How does a binder hold on to a surface that offers so little to grip? The site in question, on a bacterial putative GTP cyclohydrolase 1 type 2, was largely helical, with alanines and leucines set among lysines, glutamates and a few neutral polar groups. A nanobody had to cover the nonpolar patch while accommodating the charges around it. All structures and changes in binding here came from computer prediction, and none was measured.

The target sequence: MYKLVFFVPESHKELVKEAIFNAGAGQFDGYEFCSWETLGTGQFRPLSGSQPFIGESGKIEQVNEYRVETICTNDTIKAAVSALKLAHPYEEPAYQYWLVNQEDF

The starting nanobody: EVQLVESGGGLVQPGGSLTLSCAASGFAVSAYNMAWYRQAPGKKRELVAGILFTGVLIYMDSVKGRFTISRDNAKNSVYLQMNSLRAEDTAVYYCARRDWVGKKSSGDSDSWGQGTLVTVSS

Positions were numbered sequentially along each chain, without an antibody numbering scheme. In the starting model, the binder's three CDR loops and part of its framework converged on target Leu86. Each variant was built on the best design so far, the incumbent, and compared with it.

## Variant 1: positions 50 and 58

The paired edits p.Gly50Tyr + p.Ile58Tyr were predicted to destabilize the complex severely. In CDR2, Gly50 had only grazed target Leu86, while Ile58 had rested against target Ala19 and Ala83. With the tyrosines in place, the binder could not be positioned reliably. Two large rings probably needed more room than the helices allowed, although the blame could not be divided between them.

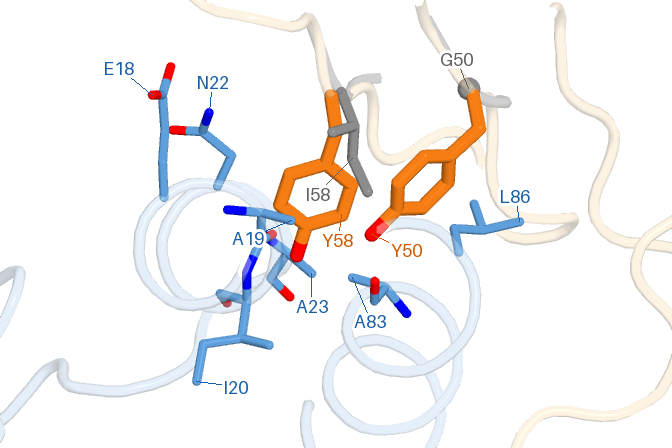
The edits p.Gly50Tyr + p.Ile58Tyr are overlaid on the earlier pose, with old side chains gray, new ones orange, and target residues, including Ala19, Ala83 and Leu86, blue. Only one of the repeated predictions is pictured each time, with dashes for its possible hydrogen bonds; the discussion ignores those that don't recur across predictions.

## Variant 2: position 54

With p.Thr54Tyr, predicted affinity decreased. This CDR2 threonine had made only glancing contact with target Ala79, and the tyrosine variant gave no trustworthy binding geometry. A light contact need not mean that there is space to fill, and the ring may have crowded the helix.

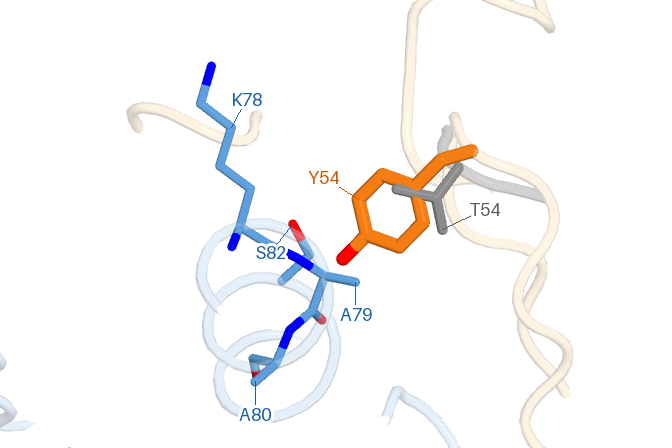
The edit p.Thr54Tyr is superimposed on the earlier pose near target Lys78, Ala79 and Ser82.

## Variant 3: position 57

The edit p.Leu57Thr ranked about level with the incumbent and was not kept. Leu57, in CDR2, had brushed target Asn22, whereas threonine made no consistent contact. Binder Met60 also lost its contact with target Leu15, and binder Trp100 its backbone hydrogen bond to target Lys85, suggesting that neither interaction was essential.

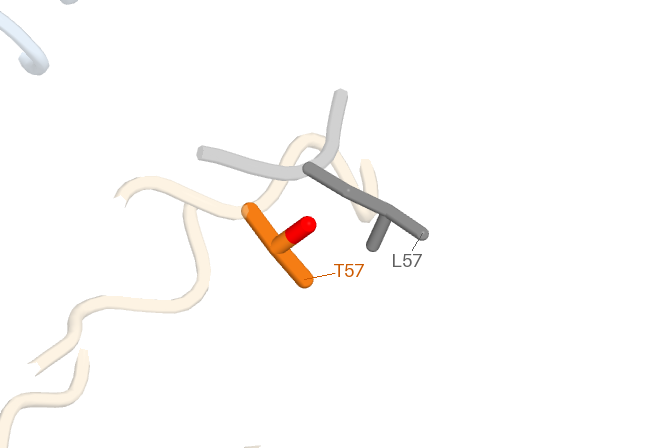
The edit p.Leu57Thr is shown with no target residue near enough to draw.

## Variant 4: position 52

The calculation strongly disfavored p.Leu52Gln. The CDR2 leucine had lain against target Ala79, Ser82 and Leu86, and no dependable pose emerged with glutamine. Burying an amide costs it its hydrogen bonds to water, and this mostly nonpolar patch probably offered too little in return.

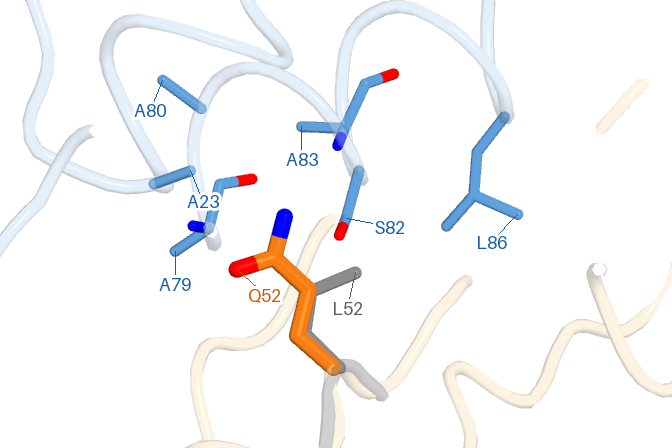
The edit p.Leu52Gln is placed on the earlier pose beside target Ala79, Ser82 and Leu86.

## Variant 5: positions 99 and 101

Predicted affinity was essentially unchanged by p.Asp99Asn + p.Val101Thr, so the incumbent stayed. In CDR3, Asn99 skimmed target Lys85 much as the aspartate had. Thr101 made a backbone hydrogen bond to that lysine, which valine had hardly touched, but binder Trp100 lost its own. One bond appeared simply to have replaced another.

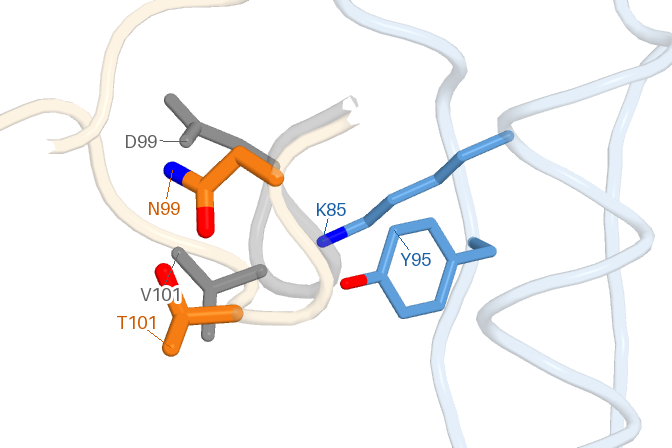
The edits p.Asp99Asn + p.Val101Thr appear with target Lys85 and Tyr95.

## Variant 6: position 58

The edit p.Ile58Val was neither favored nor disfavored by the calculation, and was set aside. One carbon smaller, valine still met target Ala19 but no longer reached Ala83, and the backbone bond from binder Trp100 to target Lys85 disappeared. The position seemed to tolerate a slightly smaller branched side chain.

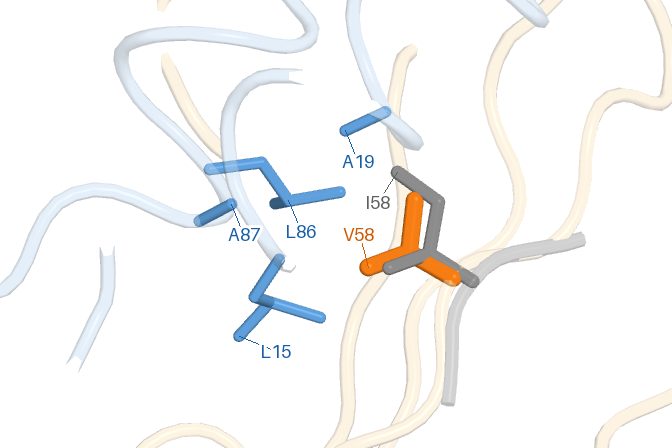
The edit p.Ile58Val is shown near target Ala19 and Leu86, with the old binder overlaid on the new pose.

## Variant 7: position 58

At the same position, p.Ile58Phe ranked far worse. Isoleucine's packing against target Ala19 and Ala83 gave way to an uncertain placement of the binder. Since phenylalanine is also hydrophobic, and valine had been tolerated, the likely difficulty was the size and shape of a rigid ring.

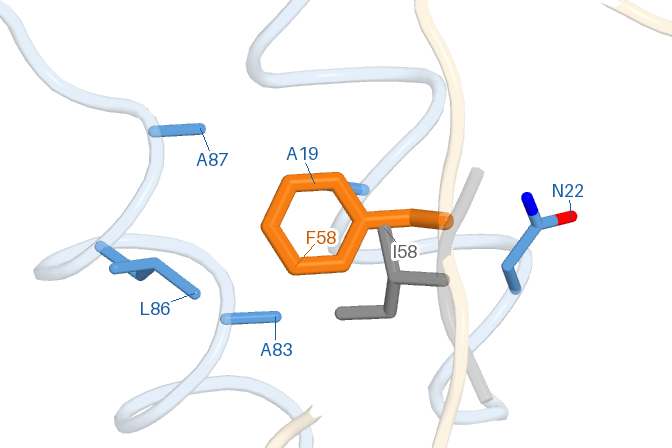
The edit p.Ile58Phe is drawn with target Ala19, Ala83 and Leu86.

## Variant 8: position 59

The ranking hardly moved with p.Tyr59Ser, which was not carried forward. Tyr59, in CDR2, had sat at the fringe of target Glu18 and Asn22, and serine made a backbone hydrogen bond to Asn22. The ring was apparently dispensable, and the new bond may have been worth little more than one to water.

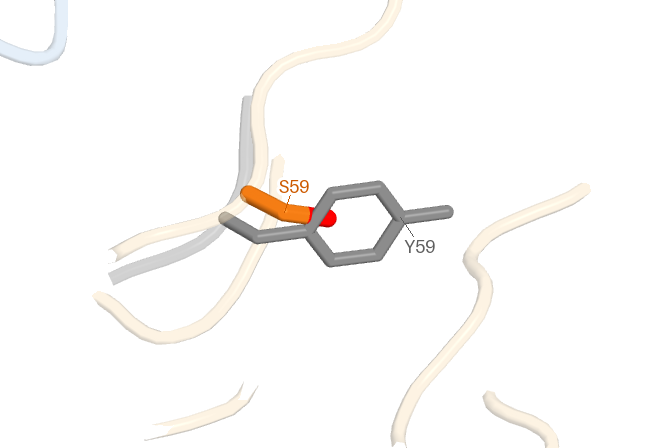
The edit p.Tyr59Ser appears alone, with no target residue within drawing distance.

## Variant 9: positions 53 and 58

Together, p.Phe53Tyr + p.Ile58Phe were predicted to destabilize the complex. In CDR2, Phe53 had leaned on target Lys78 and Ile58 on target Ala19 and Ala83, but the new contacts could not be assigned with confidence. The loss was smaller than with p.Ile58Phe alone, so Tyr53 may have softened it, though no contact explained how.

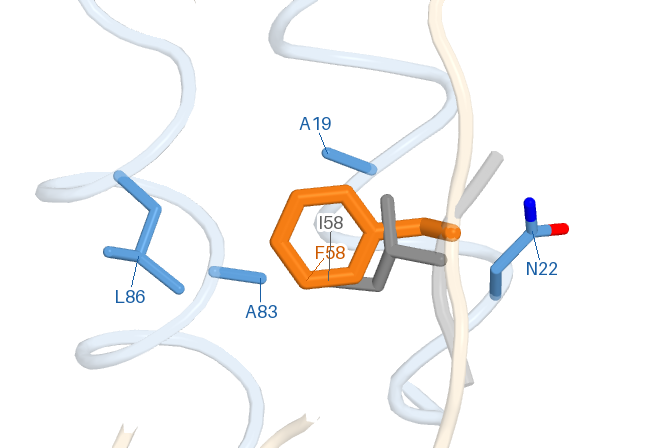
Of this pair, p.Ile58Phe is shown, beside target Ala19, Asn22, Ala83 and Leu86.

## Variant 10: positions 99 and 101

With p.Asp99Pro + p.Val101Asp, predicted affinity increased, and this variant became the incumbent. Both CDR3 positions touched target Lys85 only lightly, before and after, and binder Trp100 lost its backbone bond to it, so the contacts did not explain the gain. Proline may have restrained the loop, or the relocated negative charge may have suited the lysine better. Neither edit was tested alone.

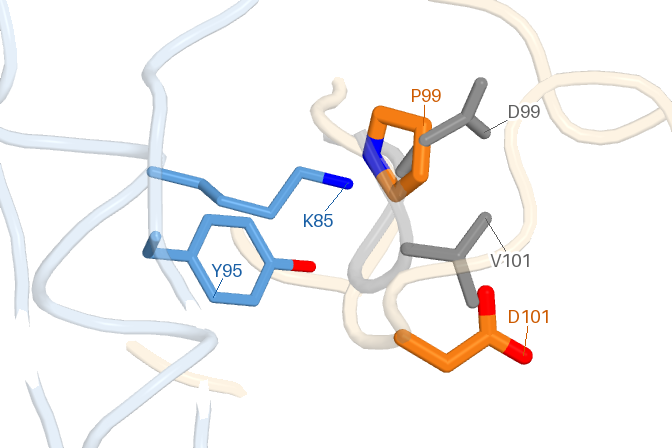
The edits p.Asp99Pro + p.Val101Asp are drawn next to target Lys85 and Tyr95.

## Variant 11: positions 58 and 100

The combination p.Ile58Tyr + p.Trp100Ala ranked far below the new incumbent. Binder Ile58 had covered target Ala19 and Ala83, and Trp100 in CDR3 had rested on target Lys78, but the variant found no convincing pose. A ring at 58 fitted the earlier pattern of losses, and removing tryptophan's broad surface may have added to the cost.

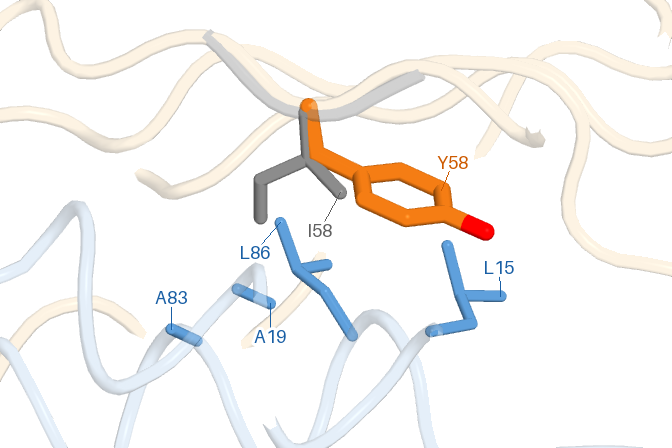
Of this pair, p.Ile58Tyr is overlaid on the earlier pose near target Ala19, Ala83 and Leu86.

## Variant 12: position 104

The edit p.Lys104Pro was disfavored by the calculation. Neither residue held a steady target contact from this CDR3 position, leaving the cause unclear. Proline might have distorted the loop, or losing the positive charge might have weakened a longer-range attraction to target Glu91 and Glu92.

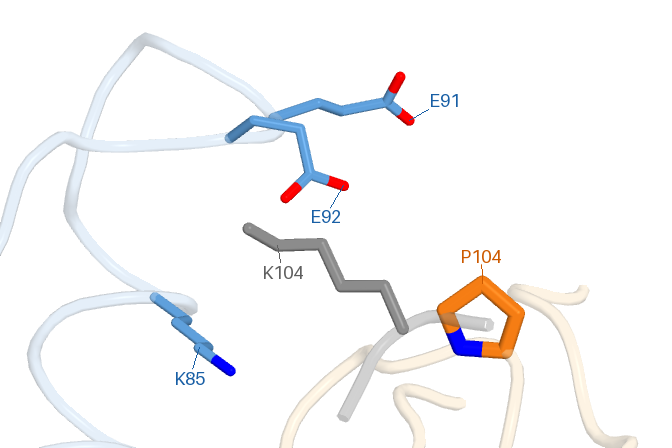
The edit p.Lys104Pro appears with target Lys85, Glu91 and Glu92.

## Variant 13: position 52

The edit p.Leu52Val was predicted to stabilize the complex, and it joined Pro99 and Asp101 in the incumbent. Leucine had been contacting target Ser82 and Leu86, whereas valine settled against Ala79, Ser82 and Ala83. Elsewhere, binder Asn33 gained packing against target Ser82, framework Arg45 formed a salt bridge with target Glu91, and binder Arg98 bonded to that glutamate's backbone. A shorter side chain that, unlike glutamine, stayed nonpolar plausibly let the surfaces sit closer.

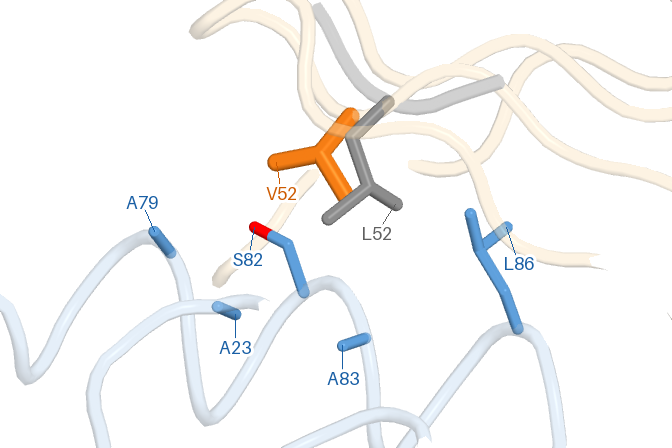
The edit p.Leu52Val is shown among target Ala79, Ser82, Ala83 and Leu86.

## Variant 14: positions 33 and 98

With p.Asn33Leu + p.Arg98Trp, predicted affinity decreased sharply. Asn33, in CDR1, had hydrogen-bonded to target Ser82 and touched both it and Leu86. Arg98, in CDR3, had lain along target Leu86 while bonding to the backbone of Lys85 and Glu91. The variant could not be placed reliably. Lost hydrogen bonds and added bulk were both plausible causes, at either position.

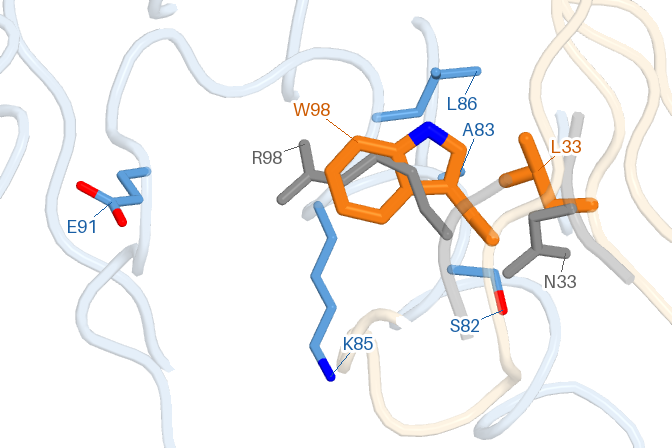
The edits p.Asn33Leu + p.Arg98Trp are drawn with target Ser82, Lys85, Leu86 and Glu91.

## Variant 15: position 33

The calculation favored p.Asn33Ala, which was added to the incumbent. Alanine gave up the hydrogen bond and packing with target Ser82 but stayed against Leu86. Binder Ala35 gained contact with that leucine too, while binder Val52 lost touch with target Ser82. A snug fit around the leucine seemed to matter more than asparagine's hydrogen bond.

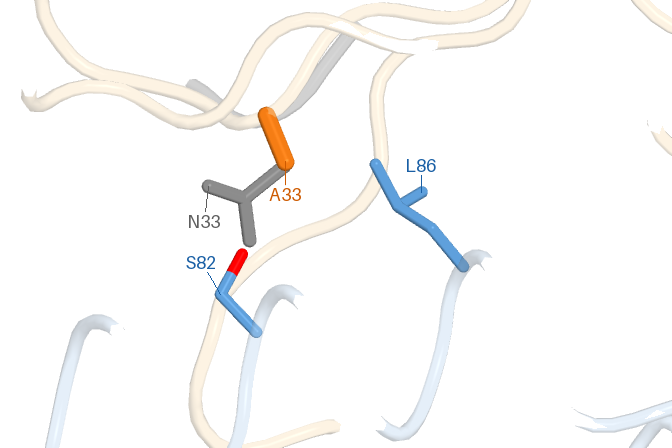
The edit p.Asn33Ala appears beside target Ser82 and Leu86.

## Variant 16: position 58

Made on this incumbent, p.Ile58Phe was predicted to destabilize the complex greatly. Phenylalanine touched target Ala19, Ala83 and Leu86, just as isoleucine had. However, binder Val52 shifted from target Ala79 to Ser82, and binder Phe53 lost its contact with Ser82. The ring may have kept its own partners by pushing the rest of CDR2 out of position.

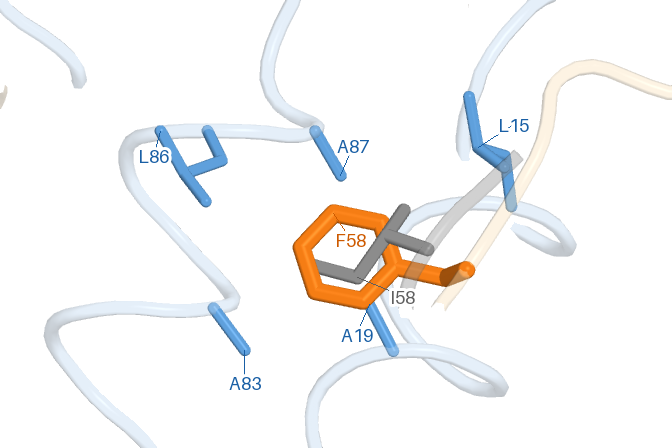
The edit p.Ile58Phe is shown with target Leu15, Ala19, Ala83, Leu86 and Ala87.

## The resulting design and the site's preferences

The best design overall was variant 15, carrying p.Asn33Ala + p.Leu52Val + p.Asp99Pro + p.Val101Asp. It ranked far better than the start, although its interface was predicted with only moderate confidence.

Its sequence: EVQLVESGGGLVQPGGSLTLSCAASGFAVSAYAMAWYRQAPGKKRELVAGIVFTGVLIYMDSVKGRFTISRDNAKNSVYLQMNSLRAEDTAVYYCARRPWDGKKSSGDSDSWGQGTLVTVSS

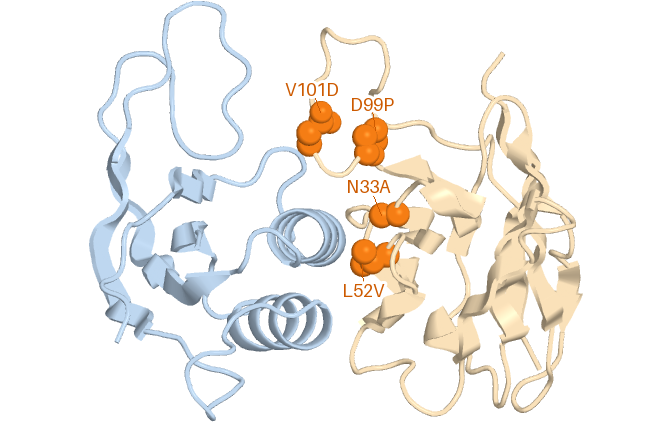
The whole final complex is shown with the target pale blue, the binder pale orange, and side chains that differ from the start as orange spheres.

What, then, did this target want? The predictions favored a close, mostly nonpolar fit around target Leu86. Binder Ala33, Ala35, Leu47, Ile58 and Arg98 surrounded it, and Tyr37 hydrogen-bonded to its backbone. The preferred side chains were compact: alanine at 33, valine at 52 facing target Ala79 and Ala83, and isoleucine at 58, where valine was also tolerated.

Aromatic and charged groups lay around that core. Binder Phe53 and Trp100 both met target Lys78, with the tryptophan also reaching Val81 and Tyr97. Binder Arg98 and Pro99 made backbone-mediated hydrogen bonds with target Lys85, while binder Lys64 and Lys104 formed salt bridges with target Glu18 and Glu92, respectively. Most of these contacts were never tested singly, and Pro99 and Asp101 were favored only as a pair.

The predictions argued against a ring at binder position 58, tyrosine at 54, glutamine at 52, proline at 104, and leucine at 33 combined with tryptophan at 98. Where the binder met the middle of this helical surface, they favored small nonpolar side chains over added bulk.